Interviewer: The target is the sulfur relay protein TusB from Halioglobus, or possibly one domain of it: MLITWWAADMILHTVATLSTLADCLAVAGADDSILLMGDGVYAALANSEFSQTLKASGLRIEVMESDASAAGIAQELLAFPATDMAGFVALTEEYPRQLAWY

The starting binder is a nanobody, numbered sequentially along its chain: DVQLVESGGGLVQPGGSLRLSCAASGRTGGFPLTGWFRQAPGKAREFVVAIDWDGDTKDAVSLEGRFTISRDNAKNTVYLQINSLRPEDTAVYYCASVARNYATISPDEEDYDYWGQGTLVTVSS

Folding the sequences together gives this model.
Amino acid sequence: MLITWWAADMILHTVATLSTLADCLAVAGADDSILLMGDGVYAALANSEFSQTLKASGLRIEVMESDASAAGIAQELLAFPATDMAGFVALTEEYPRQLAWY
Amino acid sequence: DVQLVESGGGLVQPGGSLRLSCAASGRTGGFPLTGWFRQAPGKAREFVVAIDWDGDTKDAVSLEGRFTISRDNAKNTVYLQINSLRPEDTAVYYCASVARNYATISPDEEDYDYWGQGTLVTVSS
């Protein structure tokens, strides 16, 4: 048996900038998840080209609630669910491997 | 942990109405896709209606628009309004959700990851 399962398994991508989003999407596997944080939260704006691309990816997408709030983004303008710190901890438990994009 | 809890089932007369609720806990945001399924005695579970994050909906054509879904994001709750109830609507109704984004609302129960325990709706005179 080949050791291919660990190479593709379930990565949580934390994306803190808009400029790294395309590179993240290029390497993300179908079972990966993306958590938008920092300046990356602007990719979640419902009418942005970024949110359309993220929806088309078919991935699980979450937005760090505290960062969106700090950016002044009203929750109804987010194209994806907002996640608080408890939800972030749960994501890190669900995805033992993480890759940060900043 | 994510939990979905249905409520609002009960006994109703033909032609009546019910509103079912699906409350989500263990997740501070809503789900990008939530749907309702039902299972009549002795039958396979079947798709009823679903709503996505944008508020777009898809319903089973055979239900003739009698089932309306809505969402209250502040309460993490999805509602199913059932109008003009018929005896064939008697079933256990389940809500189901998925965290993945789909380009098209899926009627396939295999695409839903989280399920409630169900609430019984009985339509009898």

Where do they meet?

Designer: All structures and outcomes here are computed, not measured. The site spans the target's helical K55 and A56, strand residues I61 and E62, and loop residues G58 to R60, L78 to A82 and D84. The nanobody's CDR1 lies along E62, A82 and D84, CDR2 meets K55 and A79 to P81, and CDR3 reaches L59, R60 and F80.

Interviewer: Take the nanobody variant D54E/A99L. D54 in CDR2 forms a salt bridge with the target's K55, and A99 in CDR3 rests against R60.

Designer: It is predicted to bind more tightly and becomes the running best. Both contacts persist. The binder's N101 gains contacts with K55 and G58, and A103 with A56, while T28 eases off D84. Glutamate's reach or leucine's larger nonpolar surface may seat the loops better.

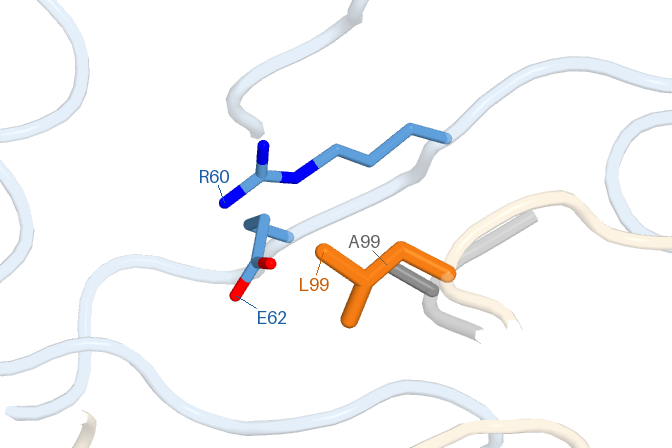
A99L near the target's R60 and E62, with the old side chain gray, the new one orange and target residues blue. Only one of the repeated predictions is pictured each time, with dashes for its possible hydrogen bonds; the discussion ignores those that don't recur across predictions.

Interviewer: What about Y102F/A103V in CDR3? Y102 grazes the target's K55, and A103 sits against A56.

Designer: Predicted binding is greatly improved, and both substitutions join the running best. F102 still grazes K55, and V103 lies against A56. The binder's W53 gains a hydrogen bond to the A79 backbone, while N101 loses its bond to G58. Valine may cover the nonpolar A56 better, but neither substitution is isolated.

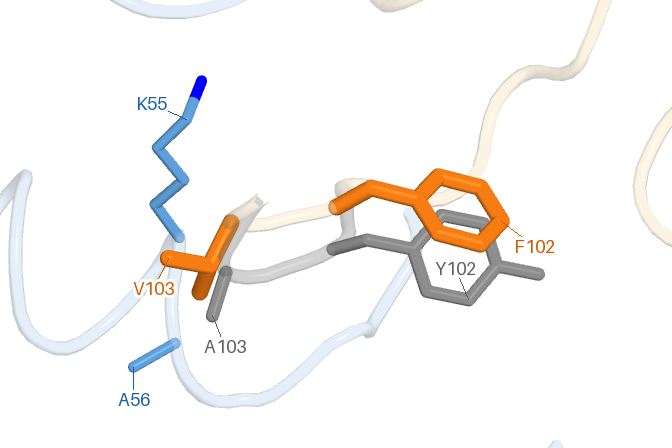
Y102F and A103V with the target's K55 and A56.

Interviewer: And reversing the earlier pair, E54D/L99A, at the contacts with K55 and R60?

Designer: That ranks far lower, so the running best stands. Both contacts survive, but W53 loses its bond to A79. At least one of the longer side chains seems to support the fit.

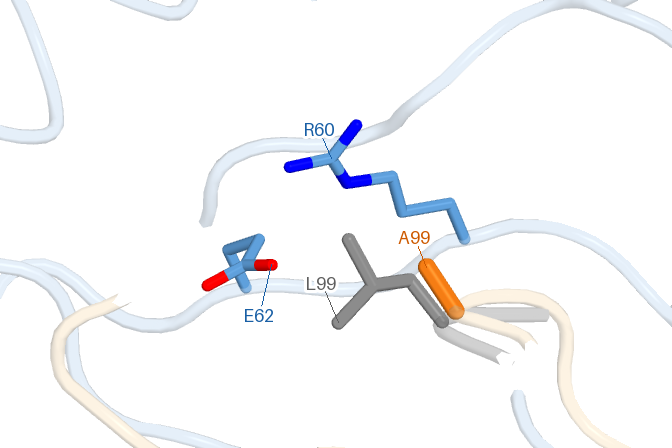
L99A beside the target's R60 and E62.

Interviewer: How does L99V/R100Q fare? L99 leans on the target's R60, while R100, also in CDR3, skims G58 to R60.

Designer: It is expected to hurt badly and is dropped. No reliable pose emerges, so I can only suggest lost reach at 99 or lost charge at 100.

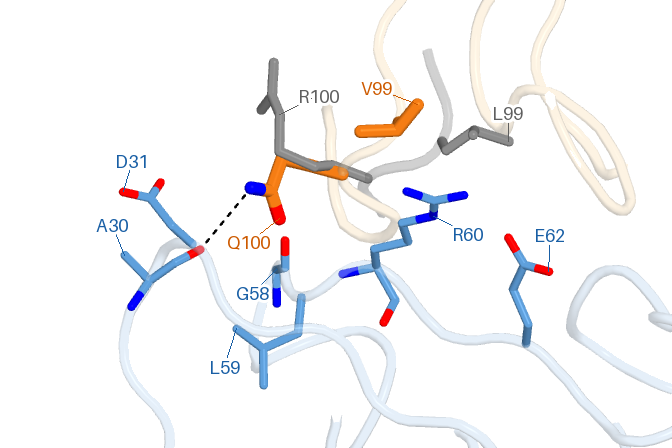
L99V and R100Q near the target's A30, D31, G58 to R60 and E62.

Interviewer: In CDR1, R27 pairs with the target's E62, close to the like-charged R60, and G30 brushes P81. What does R27T/G30I do?

Designer: It is predicted to bind much more weakly than the running best. The pose shifts, T27 only skims R60, and I30 still brushes P81. The binder loses W53's bond to L78, N101's packing on K55 and V103's on A56. The salt bridge may be worth more than the nearby repulsion costs.

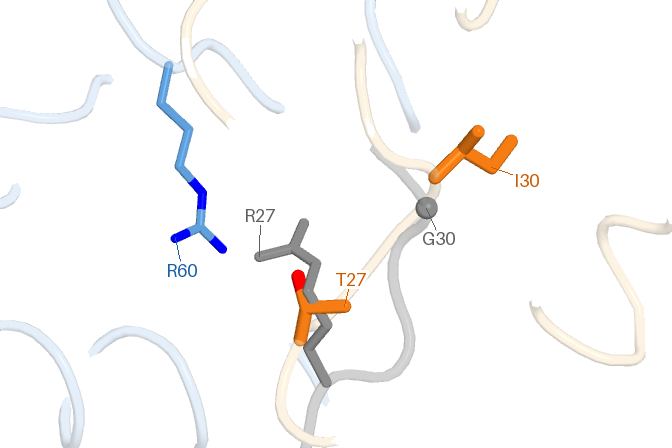
R27T and G30I near the target's R60, with the old binder laid onto the new pose.

Interviewer: Consider P32A/R100S. P32 in CDR1 nestles against the target's P81, and R100 lightly touches G58 to R60.

Designer: Predicted binding is sharply reduced, so neither is kept. The placement is uncertain. Proline's ring may supply both packing and loop stiffness, though losing arginine could also be responsible.

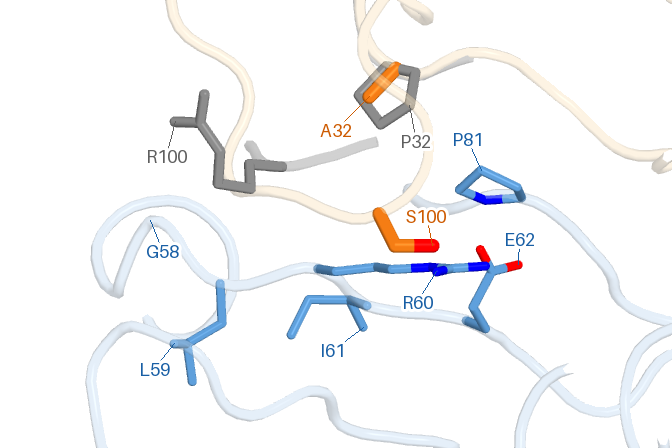
P32A and R100S near the target's G58 to E62 and P81, laid onto the earlier design's pose.

Interviewer: And R27S/N101K? R27 pairs with E62, while N101 in CDR3 touches the target's K55 and F80 and hydrogen-bonds to the L59 backbone.

Designer: This ranks far below the running best, without a dependable pose. Serine cannot form the salt bridge, and lysine probably fits poorly where the compact asparagine sits.

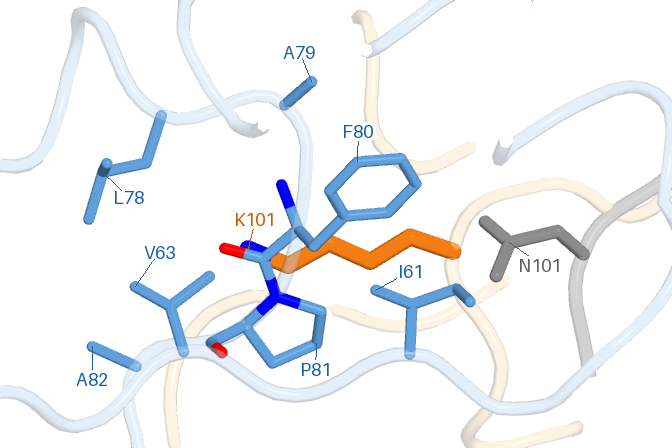
N101K among the target's I61, V63 and L78 to A82, laid onto the earlier design's pose.

Interviewer: What of L99H/N101D, changing the contact with R60 and the contacts with K55, L59 and F80?

Designer: The pair is predicted to be strongly deleterious and is set aside. No convincing complex forms in the model. Aspartate lacks asparagine's side-chain hydrogen-bond donor, and histidine is more polar than leucine; either could matter.

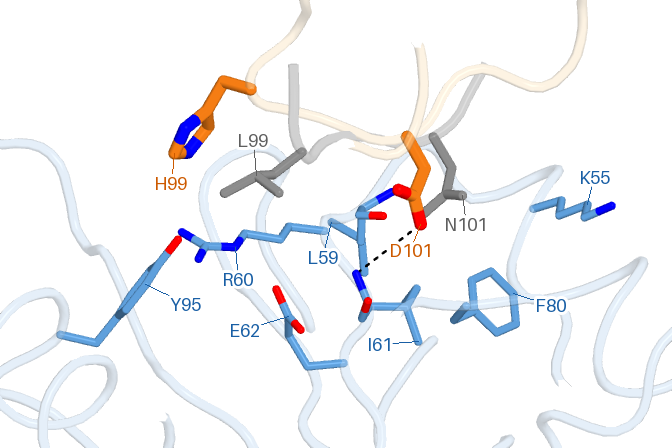
L99H and N101D near the target's K55, L59 to E62, F80 and Y95.

Interviewer: How about G30S/E54D? The binder's G30 brushes P81, and E54 pairs with K55.

Designer: It ranks much lower, leaving the running best unchanged. S30 packs against P81 and D54 keeps the salt bridge, so the contacts don't explain the drop.

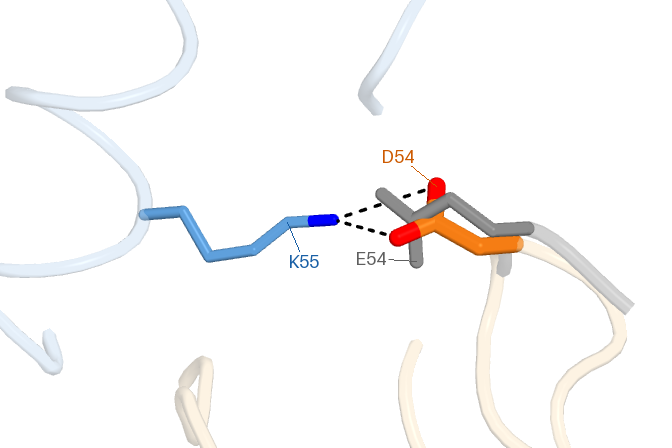
E54D beside the target's K55.

Interviewer: R27N/V103N changes the residues that meet the target's E62 and A56. What happens?

Designer: Predicted binding falls steeply, and the variant is discarded. Its pose is unresolved. Plausibly, asparagine replaces neither the charge facing E62 nor the nonpolar surface facing A56.

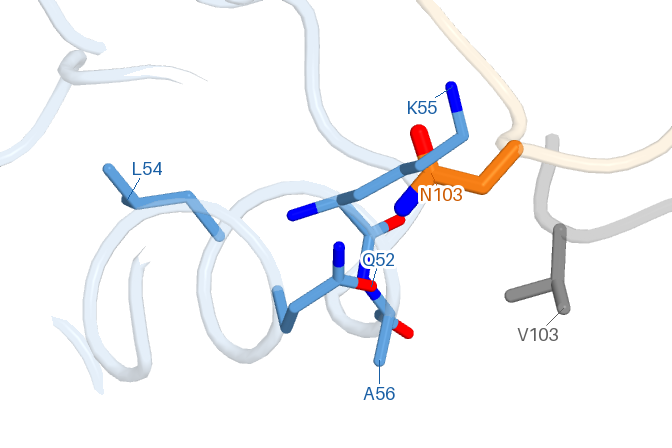
V103N near the target's Q52 and L54 to A56, laid onto the earlier design's pose.

Interviewer: And R27L/G29V? Alongside R27's salt bridge, G29 in CDR1 skims the target's P81 and A82.

Designer: Expect it to hurt severely, so neither carries forward. There is no trustworthy pose. Leucine cannot pair with E62, and valine may restrict a bend that glycine allows.

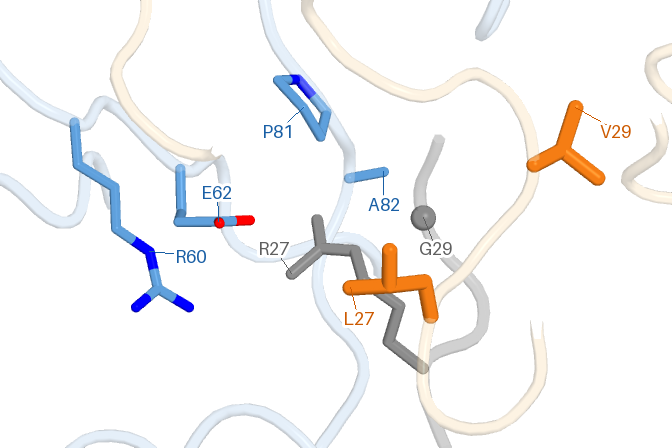
R27L and G29V near the target's R60, E62, P81 and A82, laid onto the earlier design's pose.

Interviewer: What about R100K/V103P? R100 skims the target's G58 to R60, and V103 covers A56.

Designer: It is predicted to bind more weakly, and the running best stays. K100 bonds to the target's A30 backbone and forms a salt bridge with D31, and N101 regains its G58 bond. P103, however, leaves A56 and only grazes K55. The lost packing may outweigh those gains.

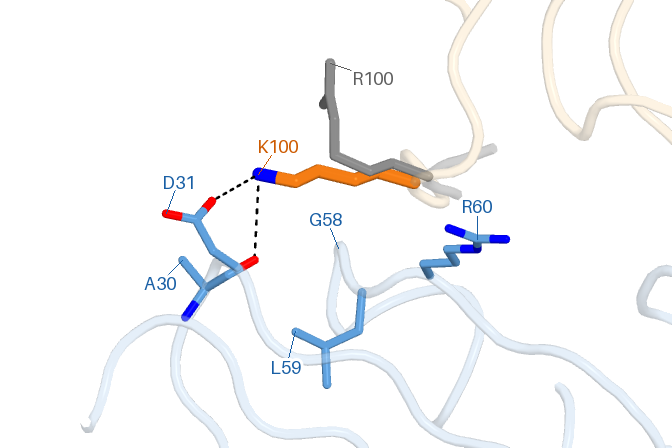
R100K near the target's A30, D31 and G58 to R60.

Interviewer: Consider T28E/L99S. T28 in CDR1 lightly touches the target's A82 and D84, while L99 lies against R60.

Designer: That ranks far lower and is not adopted. E28 brings a negative charge near D84, probably causing repulsion. S99 still meets R60 but offers less nonpolar surface, and W53 trades its A79 backbone bond for one to F80.

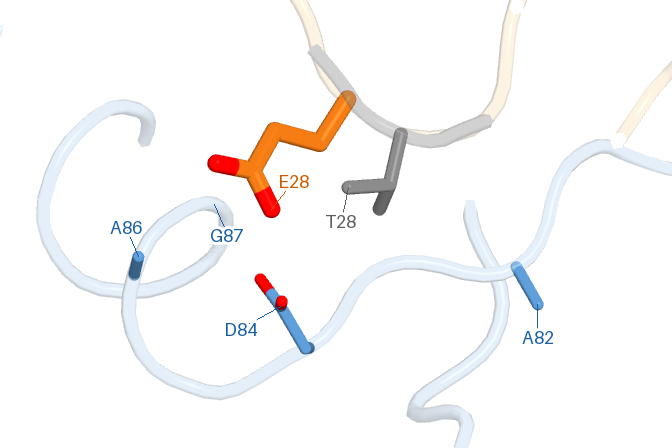
T28E near the target's A82, D84, A86 and G87.

Interviewer: How does P32F/R100Y do, with aromatics replacing the residues beside P81 and G58 to R60?

Designer: It is predicted to be heavily deleterious against the running best. The model settles on no clear pose. The rings may crowd the interface, or the loops may need proline and arginine.

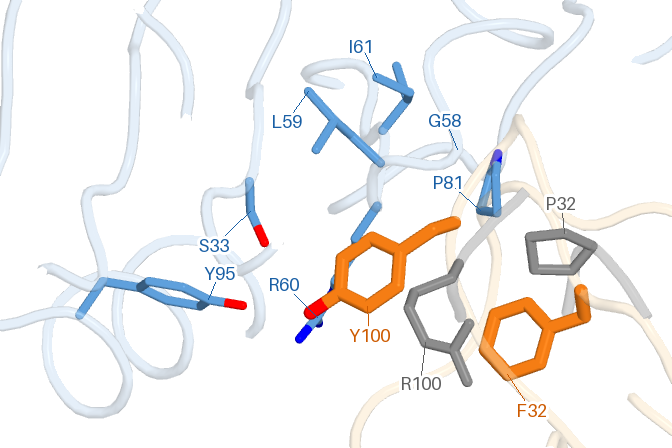
P32F and R100Y near the target's S33, G58 to I61, P81 and Y95, laid onto the earlier design's pose.

Interviewer: And L99A/V103P, at the contacts with the target's R60 and A56?

Designer: Predicted binding is much reduced, so it is rejected. A99 still touches R60, but P103 has no stable contact, and W53 loses its A79 bond. That bond also disappears in the other variants with alanine or serine at 99, suggesting leucine helps position the binder.

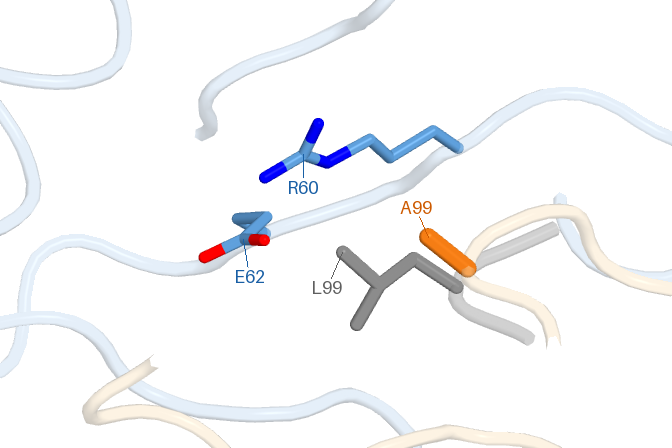
L99A beside the target's R60 and E62.

Interviewer: What about P32V/R100I? P32 rests on the target's P81, and R100 brushes G58 to R60.

Designer: It ranks far lower, with no credible pose, and is dropped. Nonpolar bulk apparently cannot replace this pair, though their roles remain unseparated.

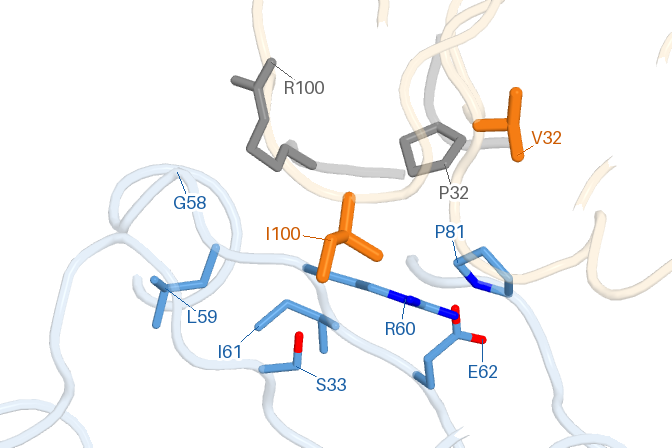
P32V and R100I near the target's S33, G58 to E62 and P81, laid onto the earlier design's pose.

Interviewer: Which design is best overall?

Designer: D54E/A99L/Y102F/A103V ranks far above the start, with a confidently predicted interface. Its sequence is: DVQLVESGGGLVQPGGSLRLSCAASGRTGGFPLTGWFRQAPGKAREFVVAIDWEGDTKDAVSLEGRFTISRDNAKNTVYLQINSLRPEDTAVYYCASVLRNFVTISPDEEDYDYWGQGTLVTVSS

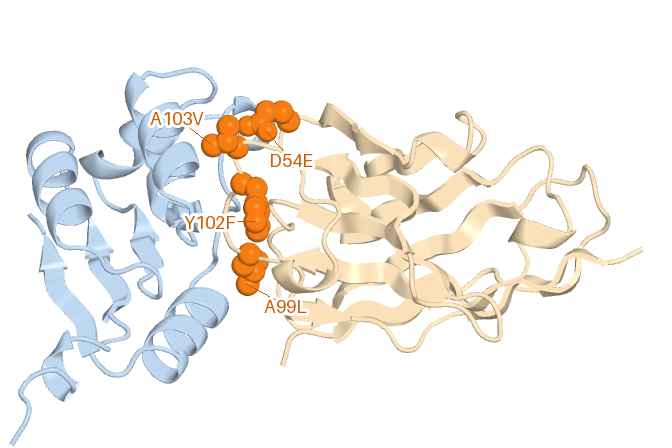
The whole final complex, target pale blue and binder pale orange, with side chains that differ from the start as orange spheres.

Interviewer: What does this target want from a binder?

Designer: The predictions favor complementary charges, with the binder's R27 facing E62 and E54 facing K55. They favor nonpolar packing from L99 on R60, V103 on A56 and P32 on P81. W53 lies across A79 to P81 and bonds to the L78 and A79 backbone, while a compact, neutral N101 bonds to L59. F102 comes with the best design but makes little contact.

They disfavor shrinking 54 or 99, removing the charge at 27 or 100, replacing the CDR1 glycines, an acid near the target's D84, a charge at 101, and proline or asparagine at 103. Every substitution comes paired with another, so each individual preference remains an inference.